The target is a DUF4377 domain-containing protein from Pseudomonadota.

Target sequence: MRKIIFTAAMLLALTACKDGTDSRLMDAAKHTDFIGDPSSVQFRNVADGAPGVICGEVKYQTADGRWVEWAPFILQTRALELRDRYSDSPVDELNEKLCNP

Starting antibody Fv, numbered sequentially along each chain (H: marks heavy residues, L: light, and target residues have no prefix): VH: EVKLVESEGGLVQPGSSMKFSCTASGFTFSKYPMAWVRQVPGKGLEWVANISPSGSSTDYLDSLKSRFIISRDNAKNILYLQMSSLKSEDTATYYCARLGFFYSMAYWGQGTTLTVSS VL: DIVMTQSQKFMSTSVGDRVSVTCKASQNVDISVAWYQQKPGQSPKALIYSAFIRESGVPDRFTGSGSGTDFTLTINNVQSEDLAYFCQQRYDDTITFGGGTKLEIK

Predicted structure:
């Protein structure tokens, strides 16, 4: 009885885990040009920001196989925006405006 | 500082092909996604295509993807738009744009005009 | 495709007025909306992205608001050079623009 309920809840939780967040993060990794291996990504400290915005930290492998540890990201569209991706980027300012609280 | 310059436009007949280039300066070209946007004078803006910084990923307006190809040469800092099977409805001013955060288009070229007429 | 509708194609106003330009998305786009200004004979100029964040160098008389489907660009102290305004979305794989709103200065 309890084992069957646990198995059904696990199966339903896997289908119901399509709250959009995990699926959206994995899709974003595939659309992020500097991530060499999207299957290598790990996320932590993931939280909602402004409407539709996801913030957190990502660990990933670059195209040349180097690991990047726990880089801050902002996801608003389809691809991750990372701190220091562009030399003229105001990513820290955007974190404050979009990832606030 | 950021500068985007489209190649000279032209007058072509229906069914012709044409290639626009956009020369970029004042920034590290290979770090930015780029786009083409067109406009008929006195009318709205229409997105044509965009391309990722490496050139590995592209998106197109669905009605154009069979006839238009966006590409880039990161060694030369040039964005391209190859247009084939041109129609009168392709008559417009074409803008090169640098995509910023969240696909905002903060920097635009001056535009170049294509006229497709018999 | 996500359709961006600017229902007012023209708006009459005077220098110094406060004007609100509206844009409606055909589906939820969260905050993935940008606003552009275009003067005659010029390329568009970016004003706002993420519905409410001003581009660098844009005066604070331009403010953006909204989320979901209804978006507003508020222009305080309209000047004689404020002519056409376009909204833009990039929520999905496409970019679409509104048809534009032209200010006609009396």
């Amino acid at each position: 009885m309890r084992k069957i309920i646990f198995t059904a809840a696990m199966l339903l939780a896997l289908t119901a885990c399509k709250d959009g967040t995990d699926s959206r993060l994995m899709d974003a990794a595939k659309h992020t040009d500097f991530i060499g291996d999207p299957s290598s990504v790990q996320f932590r400290n993931v939280a909602d920001g402004a409407p539709g915005v996801i913030c957190g930290e990502v660990k990933y492998q670059t195209a040349d196989g180097r690991w990047v540890e726990w880089a801050p990201f902002i996801l608003q569209t389809r691809a991750l925006e990372l701190r220091d991706r562009y030399s003229d980027s105001p990513v820290d300012e955007l974190n404050e405006k979009l990832c606030n609280p | 500082e950021v500068k985007l310059v489209e190649s000279e436009g032209g007058l072509v007949q229906p069914g012709s092909s044409m290639k626009f280039s956009c020369t970029a300066s004042g920034f590290t070209f290979s770090k930015y996604p780029m786009a083409w946007v067109r406009q008929v004078p006195g009318k709205g803006l229409e997105w044509v295509a965009n391309i990722s910084p490496s050139g590995s990923s592209t998106d197109y307006l669905d009605s154009l993807k069979s006839r238009f190809i966006i590409s880039r040469d990161n060694a030369k800092n040039i964005l391209y738009l190859q247009m084939s099977s041109l129609k009168s409805e392709d008559t417009a001013t074409y803008y090169c744009a640098r995509l910023g955060f969240f696909y905002s288009m903060a920097y635009w070229g001056q535009g170049t005009t294509l006229t497709v007429s018999s | 495709d996500i359709v961006m509708t600017q229902s007012q194609k023209f708006m009459s106003t005077s220098v110094g007025d406060r004007v609100s330009v509206t844009c409606k998305a055909s589906q939820n786009v969260d905050i993935s909306v940008a606003w552009y200004q275009q003067k005659p004979g010029q390329s568009p100029k970016a004003l706002i992205y993420s519905a409410f964040i001003r581009e660098s160098g844009v005066p604070d008389r331009f403010t953006g608001s909204g989320s979901g489907t209804d978006f507003t660009l508020t222009i305080n102290n309209v000047q004689s050079e404020d002519l056409a305004y376009f909204c833009q979305q990039r929520y999905d794989d496409t970019i679409t623009f509104g048809g534009g709103t032209k200010l006609e200065i009396k």

All structures and binding effects here are computed, not measured, and may be mistaken.

Is this binder improved by L:I31→V / L:I53→Y? It appears not; predicted binding worsens sharply. L:I31 in CDR-L1 rests on P51, V53 and Q76, and L:I53 in CDR-L2 on helix residues L94, K97 and L98. Shortening one and enlarging the other may spoil both fits, but the variant has no reliable pose to examine.

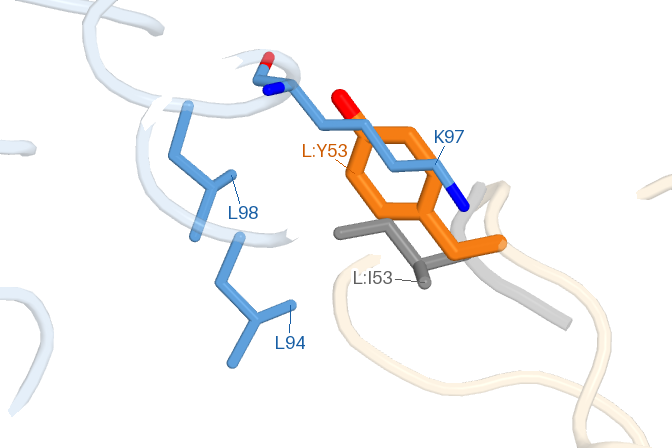
L:I53→Y, overlaid on the parent's pose near L94, K97 and L98, with the old side chain gray, the new one orange and the target blue. Only one of the repeated predictions is pictured each time, with dashes for its possible hydrogen bonds; some don't hold up in repeat predictions, and the text doesn't count them.

Would H:S54→N / L:Y49→F help or hurt the interaction with the target? Help, by prediction, so this pair becomes the parent, the design that is edited next. In CDR-H2, the hydrogen bonds from positions 54 and 56 to D33 disappear. Framework residue L:F49 still meets L94, plausibly suiting leucine better without a hydroxyl. L:F52 gains L98, while L:I53 loses L94 and K97. Neither edit can be credited alone.

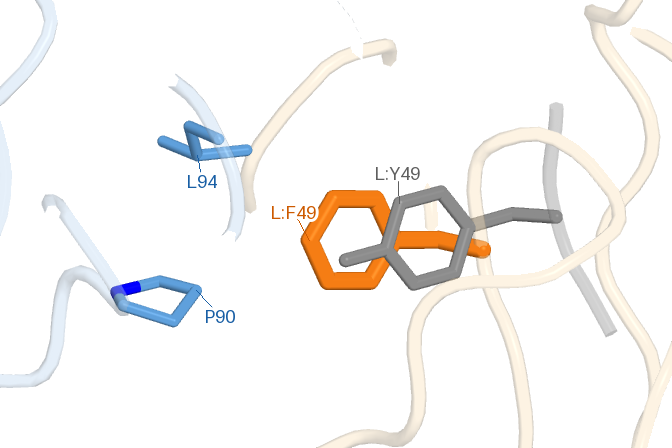
L:Y49→F beside P90 and L94.

True or false: the H:F102→L / L:S32→P variant would outperform the parent in binding the target. False, it is predicted to underperform. H:F102 in CDR-H3 spans I74, Q76, T77, E81 and L98; leucine reaches only Q76 and E81. In CDR-L1, proline lies against Q76 and T77 but cannot make serine's hydrogen bond to Q76. Either loss could matter.

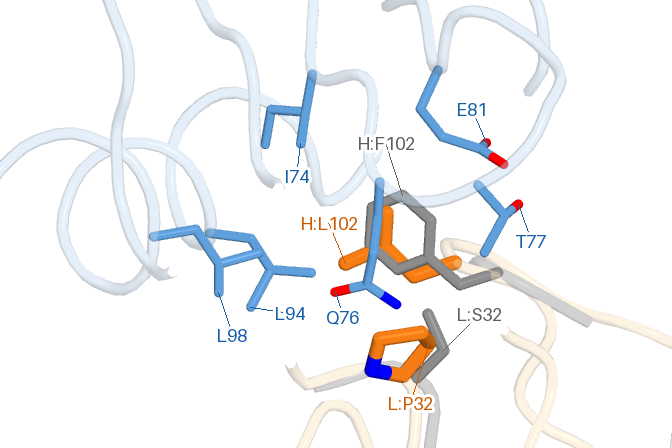
H:F102→L / L:S32→P with I74, Q76, T77, E81, L94 and L98.

Does H:F101→I improve the binder? It appears so; predicted binding improves, and the edit joins the parent. The CDR-H3 phenylalanine touches E81, Y86, S89, P90 and L94, whereas isoleucine keeps just E81 and Y86, and L:I53 regains K97. A compact side chain may sit more comfortably against this target loop, despite touching less of it.

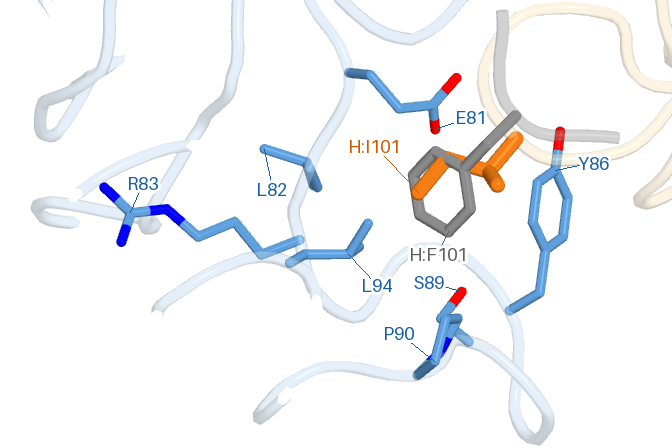
H:F101→I among E81, Y86, S89, P90 and L94.

Would L:S50→Y / L:D93→G help or hurt? Hurt, badly, in the prediction. L:S50 in CDR-L2 hydrogen-bonds to Q76 and touches L98, and L:D93 in CDR-L3 forms a salt bridge with R78. Tyrosine may crowd the first site and glycine removes the charge at the second, though no dependable pose emerges to confirm either cause.

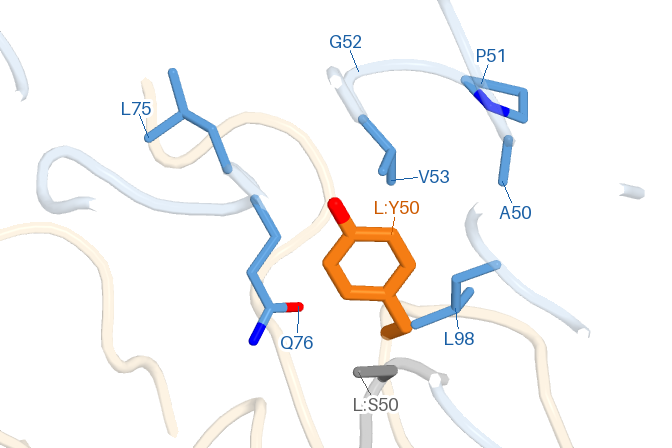
L:S50→Y near P51, V53, Q76 and L98.

True or false: L:I53→P would outperform the parent. False, its predicted binding is far weaker. Isoleucine lies along E93, K97 and L98, and proline keeps only the last two. L:F52 gains A50, but L:D30 and L:S67 both lose P51, suggesting that the light chain settles differently.

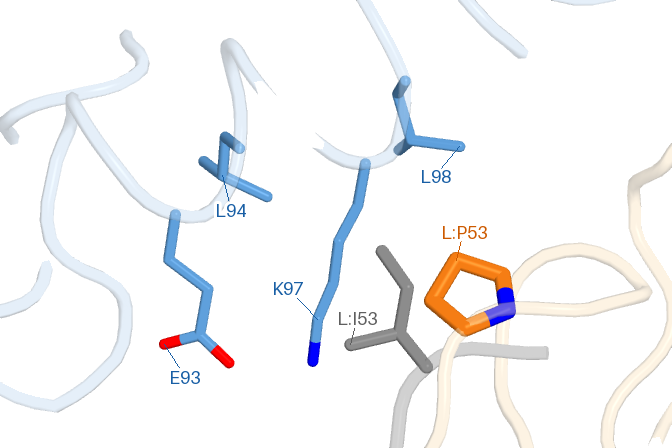
L:I53→P against E93, L94, K97 and L98.

Is the binder improved by H:G100→W / L:S32→H? It appears not; computed binding falls steeply. Both original residues only graze the target. Tryptophan in CDR-H3 now covers Y86 and P90, and histidine hydrogen-bonds to Q76 and touches T77. Yet L:I31 loses Q76 and L:S67 loses P51, so the added bulk may displace existing contacts.

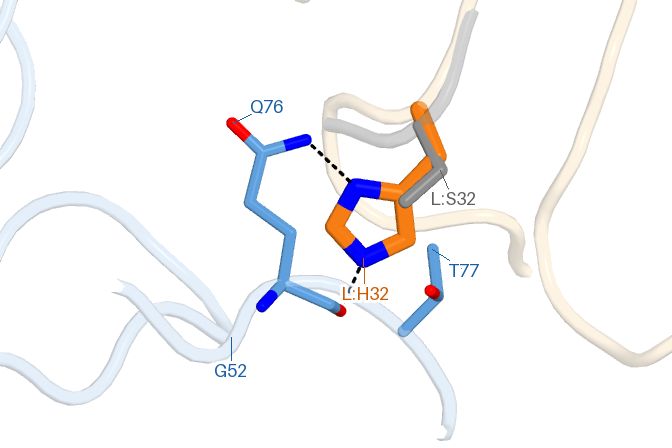
L:S32→H beside G52, Q76 and T77.

Would L:I53→S help or hurt? It is predicted to hurt greatly, and no trustworthy pose remains. Small, polar serine probably cannot replace isoleucine's hydrophobic surface against L98 and the carbon stretches of E93 and K97.

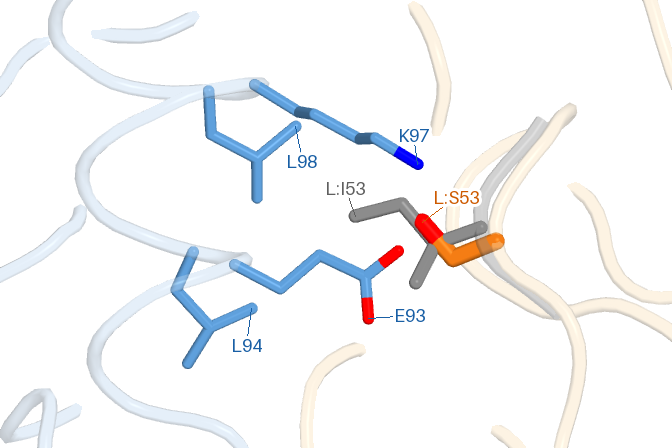
L:I53→S overlaid on the parent's pose near E93, L94, K97 and L98.

True or false: L:R90→F would outperform the parent. False, it is expected to bind less well. The CDR-L3 arginine only brushes T77, while phenylalanine rests against it, and the heavy chain gains hydrogen bonds to D88 and Y86. However, H:I101 trades Y86 for P90, L:S50 loses L98 and L:I53 loses E93. Those losses may outweigh the gains.

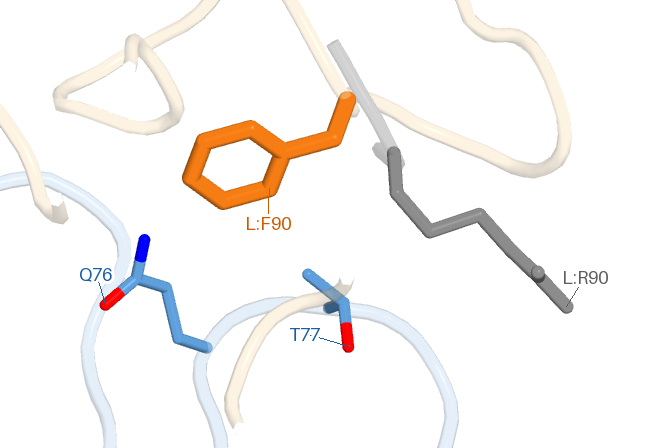
L:R90→F beside Q76 and T77.

Does L:I53→F improve the binder? It appears not; predicted binding is much worse, with no convincing pose. Phenylalanine is hydrophobic too, so greasiness alone seems insufficient against E93, K97 and L98. Together with proline and serine, it suggests that this helix face favors isoleucine's size and branched shape.

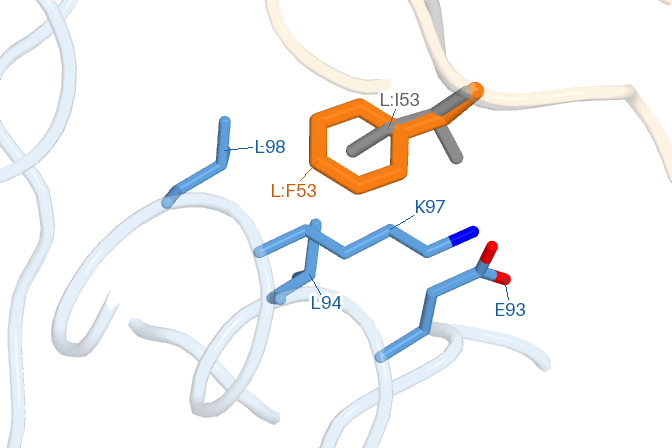
L:I53→F overlaid on the parent's pose near E93, L94, K97 and L98.

Would L:I31→L / L:F49→G help or hurt? Hurt, severely, according to the prediction. Leucine moves the branch point of the side chain facing P51, V53 and Q76, and glycine removes the ring that covers L94. Without a reliable pose or either edit alone, their effects cannot be separated.

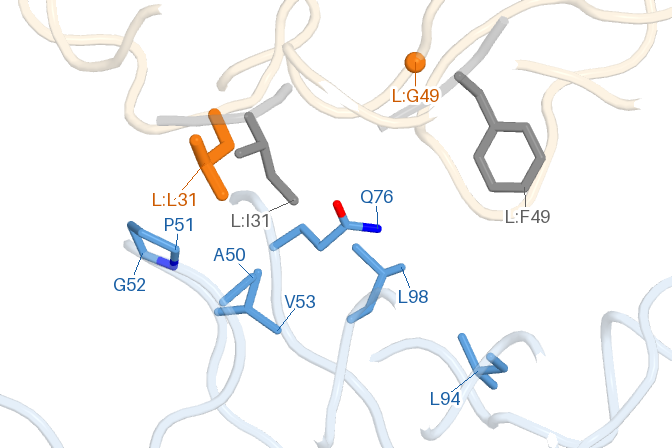
L:I31→L / L:F49→G with P51, V53, Q76, L94 and L98.

True or false: H:F102→L / L:Y91→N would outperform the parent. False, the two are predicted to tie. Leucine retains I74, Q76 and E81 while giving up T77 and L98, and H:I101 gains P90. Position 91 in CDR-L3 stays marginal. Leucine can apparently serve at 102, which casts suspicion on L:S32→P in the earlier pairing, although the parent differed then.

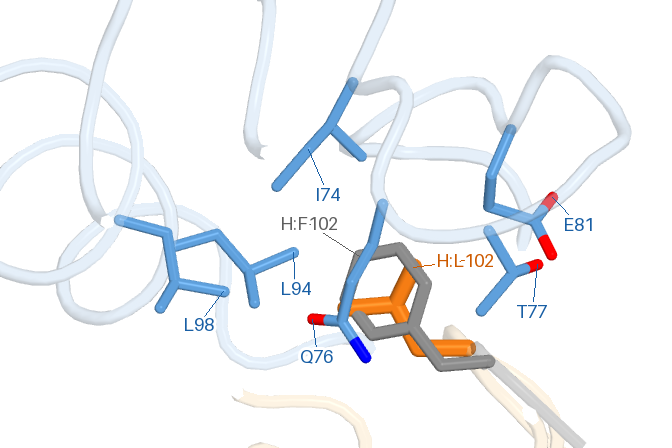
H:F102→L with I74, Q76, T77, E81, L94 and L98.

Is the binder improved by H:K31→R / L:E55→Q? It appears not; predicted binding hardly changes. Lysine and arginine in CDR-H1 both merely skim Y86, and position 55 in CDR-L2 makes no lasting contact, charged or neutral. These conservative edits at the rim probably have little to disturb.

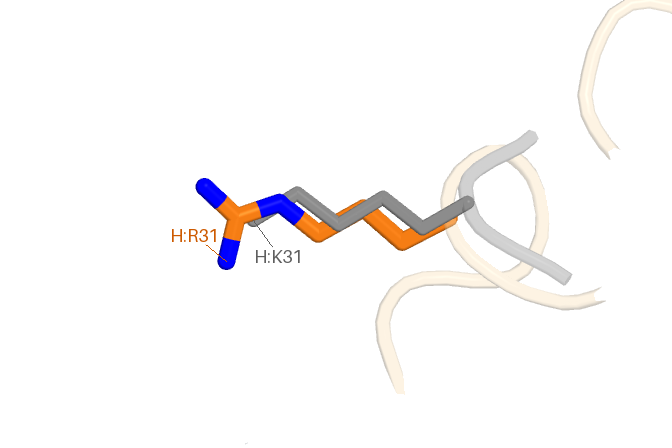
H:K31→R, with no target residue close enough to be drawn.

Would L:S32→T help or hurt? Neither, really, in the prediction. Threonine turns serine's glancing touch on Q76 and T77 into closer contact. There seems to be room for an extra methyl group, but no reward for it.

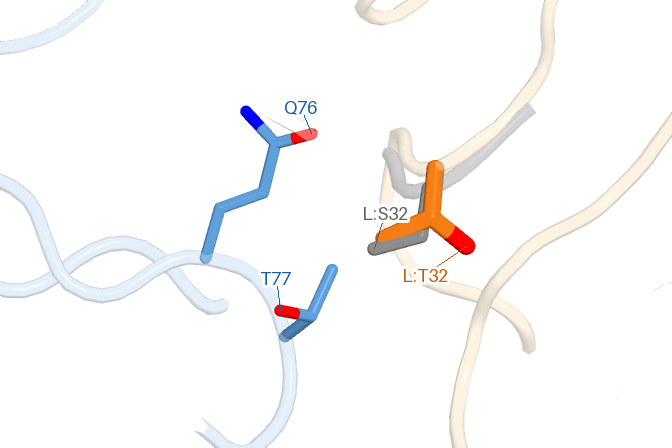
L:S32→T beside Q76 and T77.

True or false: L:F52→Y / L:Y91→H would outperform the parent. False, their predicted binding is about equal. Tyrosine in CDR-L2 meets L98 as phenylalanine does, and histidine, like the tyrosine it replaces, only grazes T77 and R78. L:I53 loses K97 without evident cost. Keeping a ring at each position may preserve the fit.

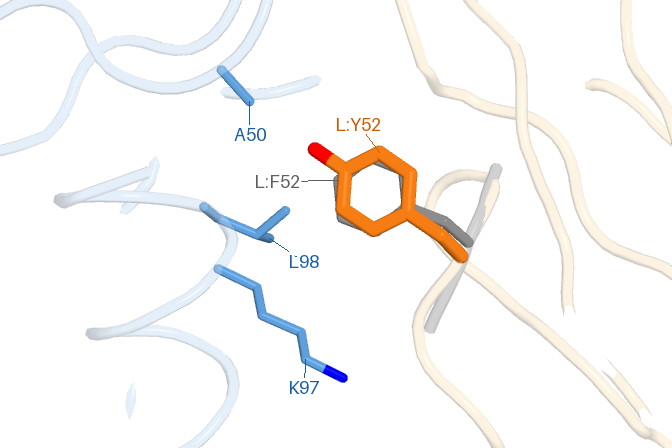
L:F52→Y near A50, K97 and L98.

Does H:Y32→F / H:I101→P improve the binder? It appears not; modelled binding is far poorer. Phenylalanine in CDR-H1 still meets Y86, but proline abandons E81 and Y86 for L94, perhaps by reshaping CDR-H3. R78 gains a salt bridge with H:D59 but also comes near the like-charged L:R90. L:S50 loses L98, and L:I53 shifts from E93 to L94.

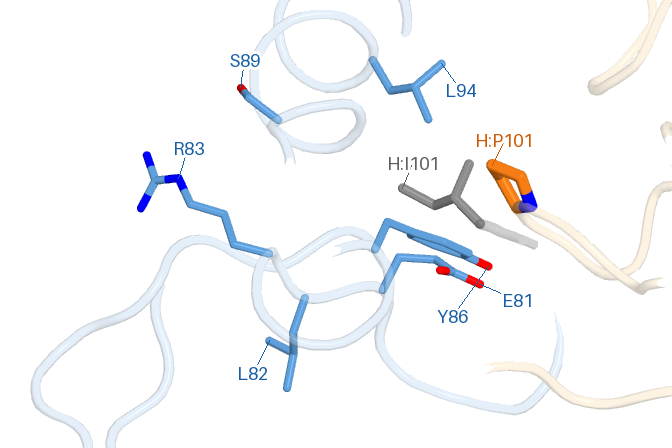
H:I101→P among E81, Y86, S89 and L94.

Would H:I101→V / L:D93→Y help or hurt? Hurt, by prediction. Valine keeps E81 but exchanges Y86 for P90 and L94. Tyrosine cannot form the salt bridge to R78, and H:R98 loses its own to D88. New contacts from H:D59 to R78 and H:N54 to D33 apparently fail to compensate.

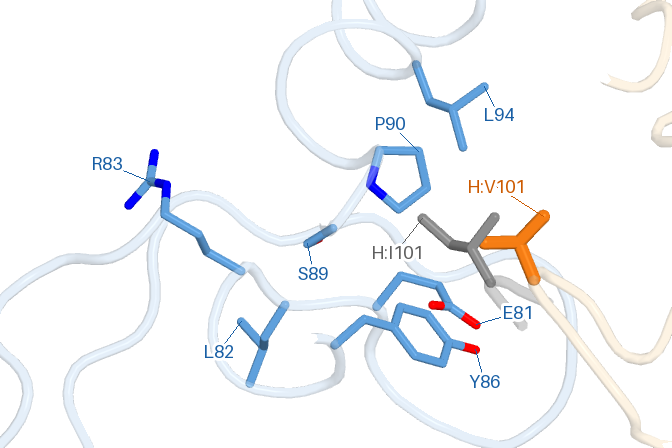
H:I101→V among E81, Y86, P90 and L94.

True or false: H:Y32→F alone would outperform the parent. False, it is predicted to underperform. The ring still meets Y86, but H:I101 loses that residue, L:S50 loses L98, and L:I53 moves from E93 to L94. The hydroxyl, which bonds to D88 in the starting design, may help position the binder. That bond is not seen in the parent, however, so the cause is uncertain.

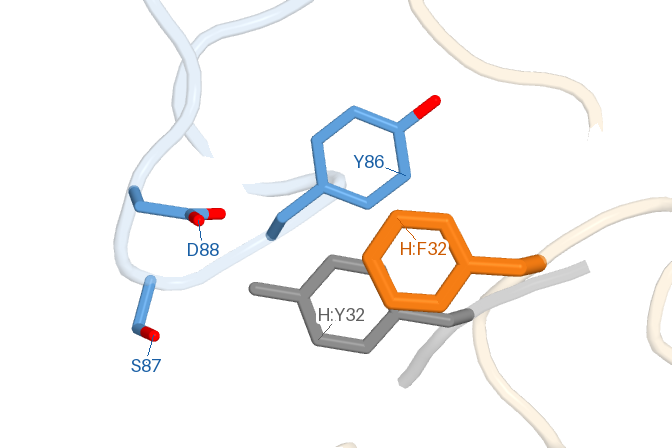
H:Y32→F near Y86, S87 and D88.

The best design carries H:S54→N / L:Y49→F / H:F101→I. It is predicted to bind far better than the start, with a confidently modelled interface.

Final sequence: VH: EVKLVESEGGLVQPGSSMKFSCTASGFTFSKYPMAWVRQVPGKGLEWVANISPNGSSTDYLDSLKSRFIISRDNAKNILYLQMSSLKSEDTATYYCARLGIFYSMAYWGQGTTLTVSS VL: DIVMTQSQKFMSTSVGDRVSVTCKASQNVDISVAWYQQKPGQSPKALIFSAFIRESGVPDRFTGSGSGTDFTLTINNVQSEDLAYFCQQRYDDTITFGGGTKLEIK

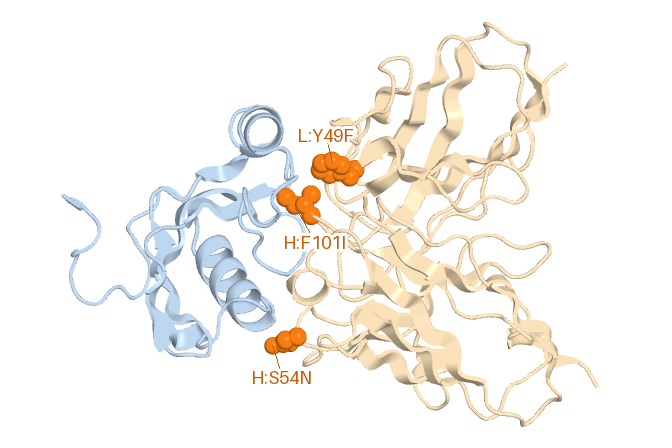
The final complex, with the target pale blue, the binder pale orange and side chains that differ from the start as orange spheres.

For this target, the predictions favor close-fitting hydrophobic side chains supported by polar anchors. On the helix spanning E93 to L98, they favor isoleucine at L:53, flanked by aromatic rings at L:49 and L:52. Around P51, G52 and V53, the best design retains L:D30, L:I31 and L:S67, with small L:S50 bonding to Q76. On the loop around E81 and Y86, isoleucine is preferred at H:101 and tyrosine at H:32. H:102 covers I74, Q76 and E81 with phenylalanine or, apparently, leucine. The salt bridges from H:R98 to D88 and L:D93 to R78 look worth keeping, though neither is tested alone, while the hydrogen bonds to D33 seem dispensable.

The predictions discourage replacing L:I53, removing the H:Y32 hydroxyl and putting phenylalanine at L:90. On weaker evidence from paired edits, they also discourage altering L:I31, stripping the ring from L:49, adding bulk at L:32, L:50 or H:100, and placing proline at L:32 or H:101. Added contacts are no guarantee of better predicted binding, especially when they come at the expense of existing ones.